Mutating a minibinder against the ENTH domain of Arabidopsis thaliana clathrin interactor EPSIN 1

Target sequence: LKVLKVPEMEQKVLDATDNEPWGPHGTALAEIAQATKKFSECQMVMSVLWTRLSETGKDWRYVYKALAVIDYLISNGSERAVDEIIEHTYQISSLTSFEYVEPNGKDVGINVRKKAENIVALLNNKEKISEIR

Starting binder: QSLEEAIESIKRRVRPQFARVGKRYQAIAREIGQKNYGDPKKVEEFLKKYRANTYQQMQLKIRIDINKELKRRQ

The two are predicted to dock like this:
């Protein structure tokens, strides 16, 4: 098997949802949001985000950062992206019970749970979504 | 470890991961579908869509992990 060339936007979303303790930066978020205005780019962005939400345990930052990008897209992404995020409320809802405690006893899973809870609340309030866009 | 063995190891890790999250997604999606539709047949059509979404996410994860492994070997 040959290494397939990874589309530039797919790589940008992977980079924005990495395991580093910092980021994603505002420029990355803006580029991703702009990309959602084109159909094929939007499909690519959203597919990576949904896939990142399946990570667990020590990989919680992948999930947290994917939620951060999703949150940004609700306000700043294309209408197509917002519609798809609404269709995936079930997946985001599953993260309101995310559990991970670091070996030192710190409950970092709360970061994921709180972010997911806020997004679900927003997605259940379409008047609020229209207001913040 | 051969490339074929590495790819099979990726699949052995990823498939159970998505089986677990899929069951959770299904339970939540059923609750939402029952509230929105009421008709058991429409609820089942709704759930089939979300099972397909989960399958597609699994396939993408496998591809991402395989590409990462191929790049590591270069």
């Amino acid at each position: 098997l040959k290494v397939l060339k990874v589309p530039e936007m797919e790589q940008k979303v992977l980079d924005a949802t990495d395991n580093e303790p910092w980021g994603p930066h505002g420029t990355a978020l803006a580029e991703i949001a702009q990309a959602t205005k084109k159909f094929s780019e939007c499909q690519m962005v959203m597919s990576v985000l949904w896939t990142r939400l399946s990570e667990t345990g020590k990989d919680w930052r992948y999930v947290y950062k994917a939620l951060a990008v999703i949150d940004y897209l609700i306000s700043n992404g294309s209408e197509r992206a917002v519609d798809e995020i609404i269709e995936h409320t079930y997946q985001i809802s599953s993260l309101t019970s995310f559990e991970y405690v670091e070996p030192n006893g710190k409950d970092v899973g709360i970061n994921v749970r709180k972010k997911a809870e806020n997004i679900v609340a927003l997605l259940n309030n379409k008047e609020k979504i229209s207001e913040i866009r | 470890q051969s490339l074929e063995e590495a790819i099979e190891s990726i699949k052995r890790r990823v498939r159970p991961q998505f089986a677990r999250v899929g069951k959770r997604y299904q339970a939540i999606a059923r609750e939402i579908g029952q509230k929105n539709y009421g008709d058991p047949k429409k609820v089942e059509e709704f759930l089939k869509k979300y099972r397909a979404n989960t399958y597609q996410q699994m396939q993408l994860k496998i591809r991402i992990d395989i590409n990462k492994e191929l790049k590591r070997r270069q």

All structures here are predicted, and the binding outcomes are computed from them rather than measured.

Does changing N to V at position 67 and K to M at position 71 hurt the binder? Yes, predicted binding falls sharply. Both positions lie in helix 2, where N67 grazes target V3, L4 and V6, and K71 rests against target V3. With two hydrophobic replacements, the binder can no longer be placed reliably on the target. Neither mutation can be blamed alone, and the starting design remains the reference.

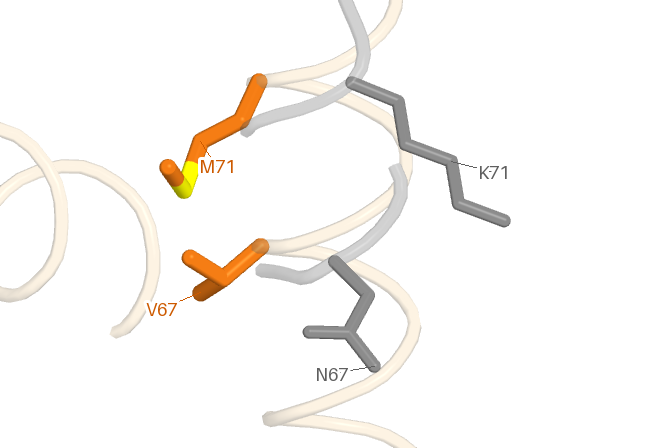
N to V at position 67 and K to M at position 71, with the old binder overlaid on the new pose; old side chains are gray, new ones orange, and target residues, when near enough to appear, blue. In every panel, a dashed line is a polar contact in that particular model; the description keeps to bonds found in a majority of the models.

How does R to K at position 63, with L to W at position 70, compare with the reference? It probably matches it. In helix 2, lysine keeps arginine's salt bridge to target E10, suggesting that either positive side chain serves. The larger W70 lies against target L4 instead of V3. Neither mutation is kept.

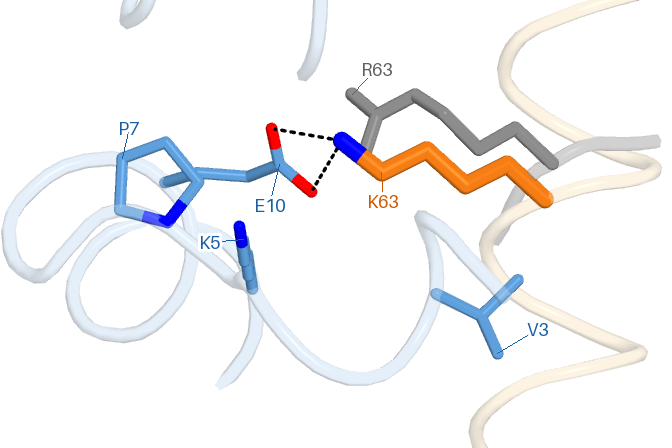
R to K at position 63, with target V3, K5, P7 and E10.

Compared with the reference, does Y to T at position 25 improve binding? No, predicted binding is on a par. This helix 1 tyrosine touches target Y90, Q91 and S94 and hydrogen bonds to Q91, whereas the small threonine reaches only S94. New contacts elsewhere, including binder V21 against target S54, may offset the loss. The binder keeps Y25.

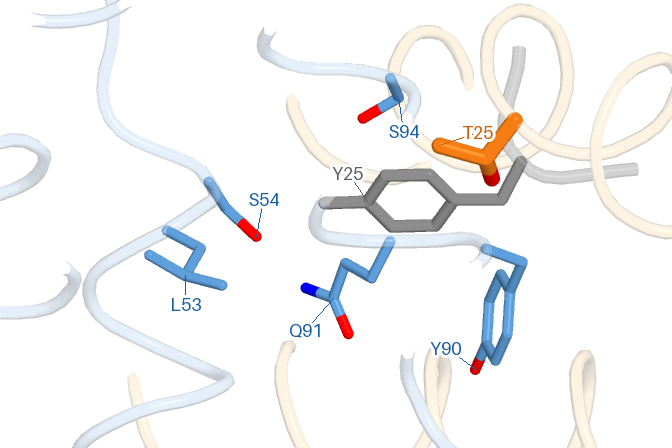
Y to T at position 25, with target S54, Y90, Q91 and S94.

Would ordering L to I at position 70 give a better binder? No, an equivalent one is expected. Both side chains sit against target V3 near the end of binder helix 2, so this hydrophobic contact seems indifferent to where the side chain branches. The reference stands.

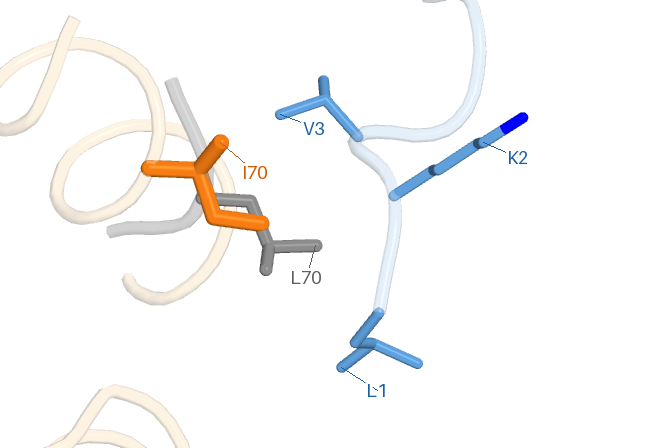
L to I at position 70, with target L1, K2 and V3.

Does Q to H at position 57 hurt binding? Yes, the predicted loss is large. From helix 2, glutamine fits against target W50 and T51 and hydrogen bonds to Q91. Histidine touches target S47 and W50 without that bond, and binder Y25 also loses its hold on target Y90 and Q91. The rigid ring probably cannot reproduce the amide's geometry and unsettles the neighboring contacts. Q57 stays.

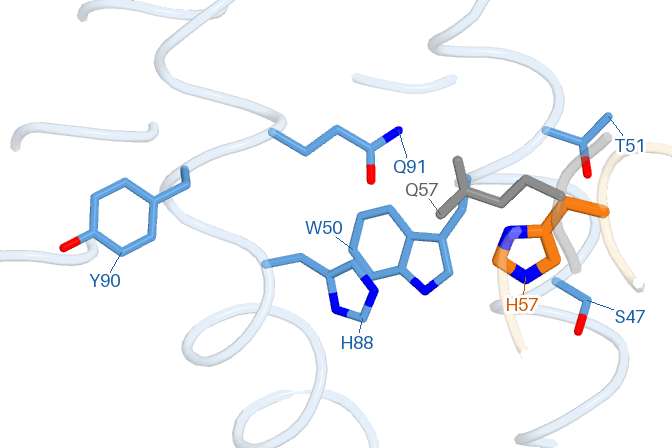
Q to H at position 57, with target S47, W50, T51, Y90 and Q91.

How does the binder fare with R to L at position 24 and Q to I at position 57? It probably falls far short of the reference, and no dependable bound arrangement emerges. In helix 1, R24 hydrogen bonds to target S97 and the backbone of S94, while binder Q57 bonds to target Q91. Hydrocarbon side chains can make none of these bonds, which may explain the drop, though this round cannot divide the blame. Both mutations are discarded.

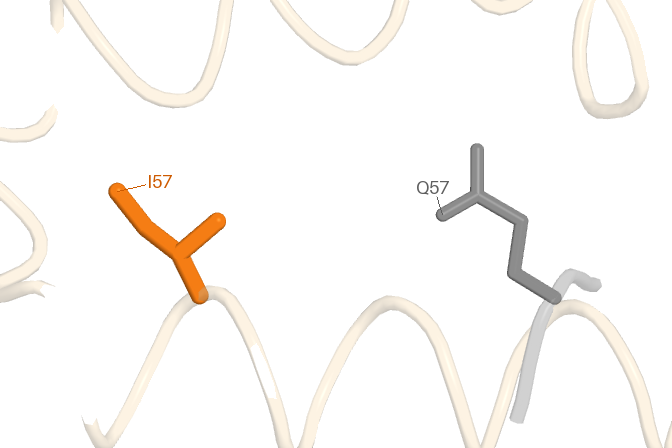
Q to I at position 57, with the old binder overlaid on the new pose.

Does the version with L to S at position 60 bind better than the reference? No, modelled binding declines. Leucine on helix 2 spans target S47, V48 and T51, but serine reaches only T51. A small polar side chain probably leaves too much of this helical surface uncovered, and L60 is retained.

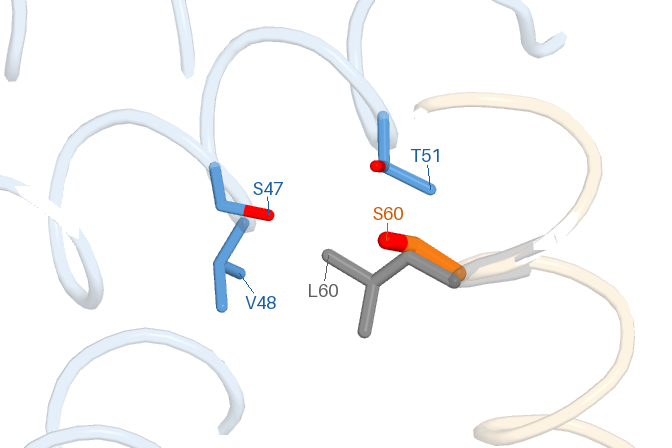
L to S at position 60, with target S47, V48 and T51.

Would ordering A to K at position 19 with Y to F at position 25 give a better binder? No, a slightly worse one is predicted. Position 19 in helix 1 has no lasting target contact either way. F25 still touches target Y90, Q91 and S94 but lacks the hydrogen bond to Q91. Threonine also lacks that bond, at no apparent cost, so its loss does not readily explain the dip. Neither mutation is adopted.

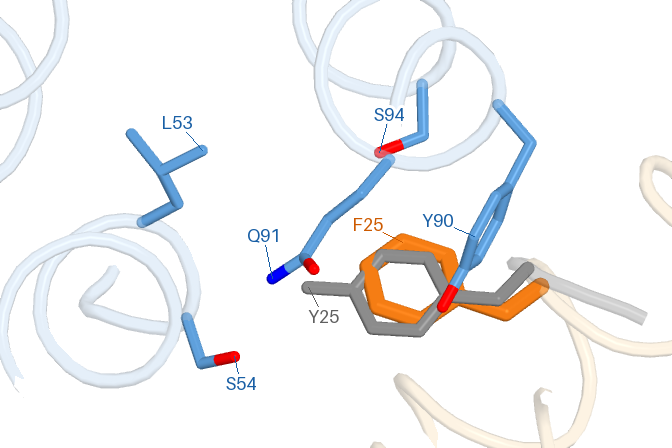
Y to F at position 25, with target S54, Y90, Q91 and S94.

Does V to L at position 21 hurt binding? No, it is predicted to help slightly. Valine in helix 1 only brushes target S54, while leucine, one carbon longer, settles against it. The extra reach probably fills a small gap. This variant becomes the reference.

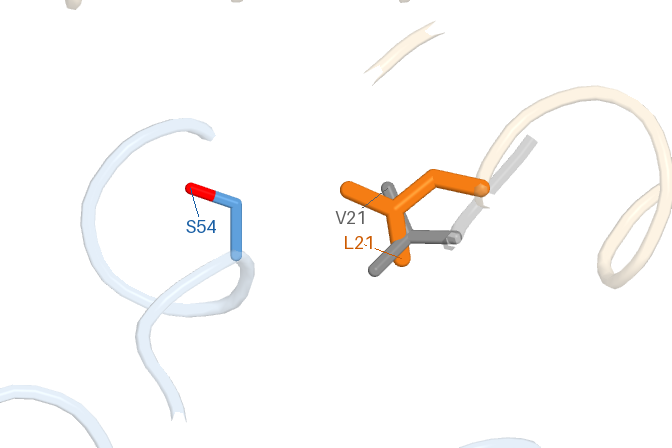
V to L at position 21, with target S54.

How does Q to K at position 17, with K to R at position 49, compare with the new reference? It probably performs about the same. Position 17 in helix 1 trades a hydrogen bond to the backbone of target S54 for a salt bridge with E55. Position 49 in helix 2 pairs with target E87 as either lysine or arginine. One polar contact exchanged and another preserved would fit an even result. Neither mutation is kept from this round.

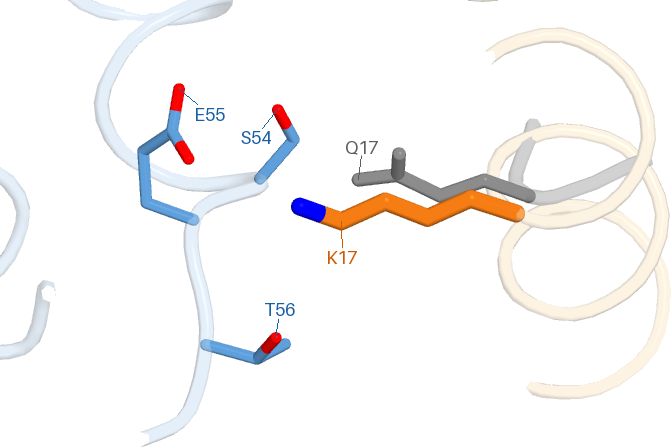
Q to K at position 17, with target S54, E55 and T56.

Is binding improved over the reference by K to E at position 48? No, computed binding stays level. Neither side chain at this helix 2 position consistently meets the target, which probably explains why reversing the charge matters little. K48 stays.

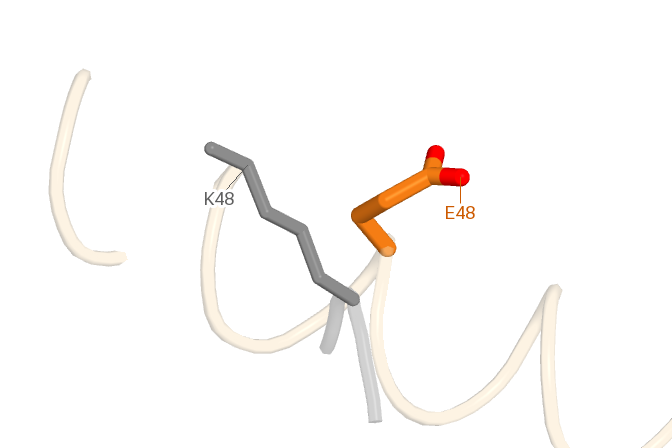
K to E at position 48, with no target residue near enough to draw.

Would ordering N to R at position 36 give a better binder? Yes, a slightly better one is expected. Asparagine in helix 1 makes no stable contact with the target. Arginine lies against target I86 and hydrogen bonds to its backbone and to T89. Its long stem and hydrogen-donating tip appear to extend the interface. R36 joins L21 in the reference.

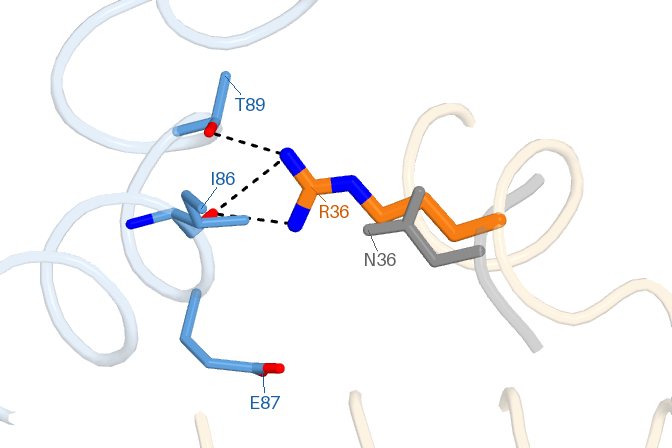
N to R at position 36, with target I86, E87 and T89.

Does I to L at position 32, with R to H at position 63, hurt binding? Yes, predicted binding weakens. In helix 1, I32 touches target T89 and Y90, whereas leucine keeps only Y90. H63, likely uncharged, touches target L4 and offers E10 a hydrogen bond in place of a salt bridge. Binder Y25 also loses contact with target Q91. Poorer fit, lost charge or both could be responsible, and the reference is unchanged.

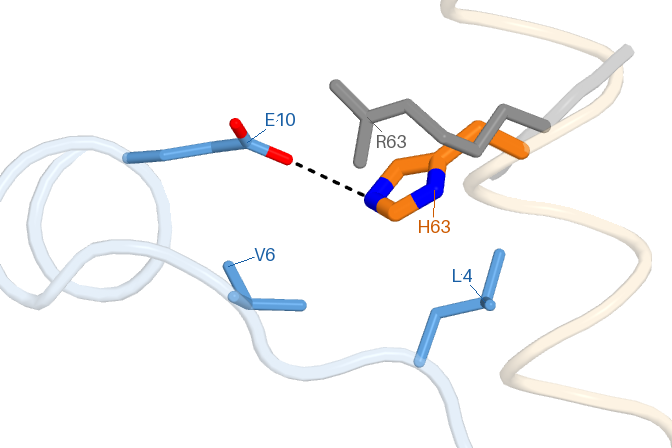
R to H at position 63, with target L4, V6 and E10.

How does Q to K at position 17, with Y to V at position 50, compare with the reference? It probably outperforms it. This time K17 keeps the hydrogen bond to the backbone of target S54 while adding the salt bridge to E55. In helix 2, V50 touches target Y90 as tyrosine does, and binder F46 and N53 gain packing against target Y90 and H88 respectively. The smaller valine may let its neighbors settle closer. K17 brings no net gain when paired with R49, which hints at a role for V50, but neither is tested alone. Both are carried forward.

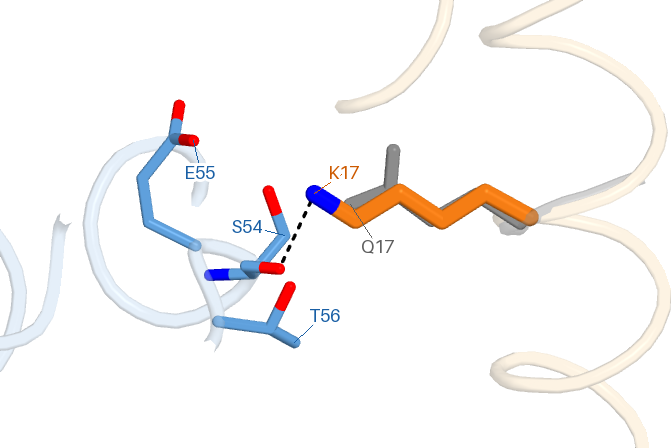
Q to K at position 17, beside target S54, E55 and T56.

The best design overall carries K17, L21, R36 and V50, and is predicted to bind far better than the start.

Final binder: QSLEEAIESIKRRVRPKFARLGKRYQAIAREIGQKRYGDPKKVEEFLKKVRANTYQQMQLKIRIDINKELKRRQ

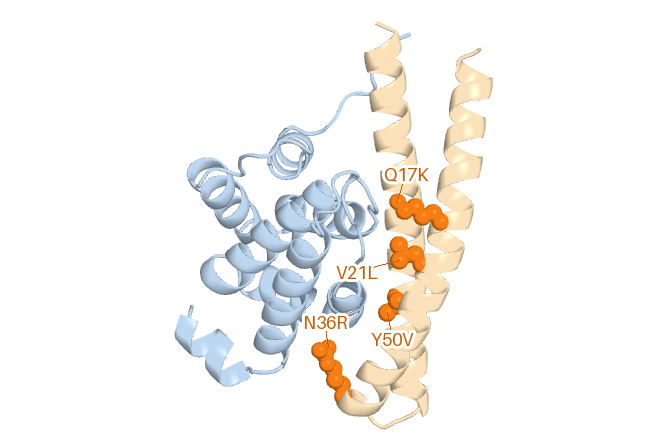
The whole final complex, with the target pale blue, the binder pale orange and side chains that differ from the start as orange spheres.

For this target, the predictions favor glutamine at binder position 57, fitted against target W50 and T51 and bonded to Q91, and leucine at position 60 to cover target S47, V48 and T51. Around target Y90, the favored design gathers binder Y25, I28, A29, I32, F46 and V50 into a largely hydrophobic patch, although position 25 tolerates threonine. Longer reach gives small predicted gains with leucine at position 21 and arginine at position 36.

The favored design also sets positive side chains at binder positions 17, 49 and 63 opposite target E55, E87 and E10, and keeps binder R24 bonded to target S94 and S97, though no round isolates these contributions. Binder positions 48 and 70 appear to allow some variation. The predictions argue most directly against histidine at position 57 and serine at position 60. They also disfavor, as pairs, the hydrophobic replacements at positions 24 and 57, those at 67 and 71, and leucine at 32 with histidine at 63.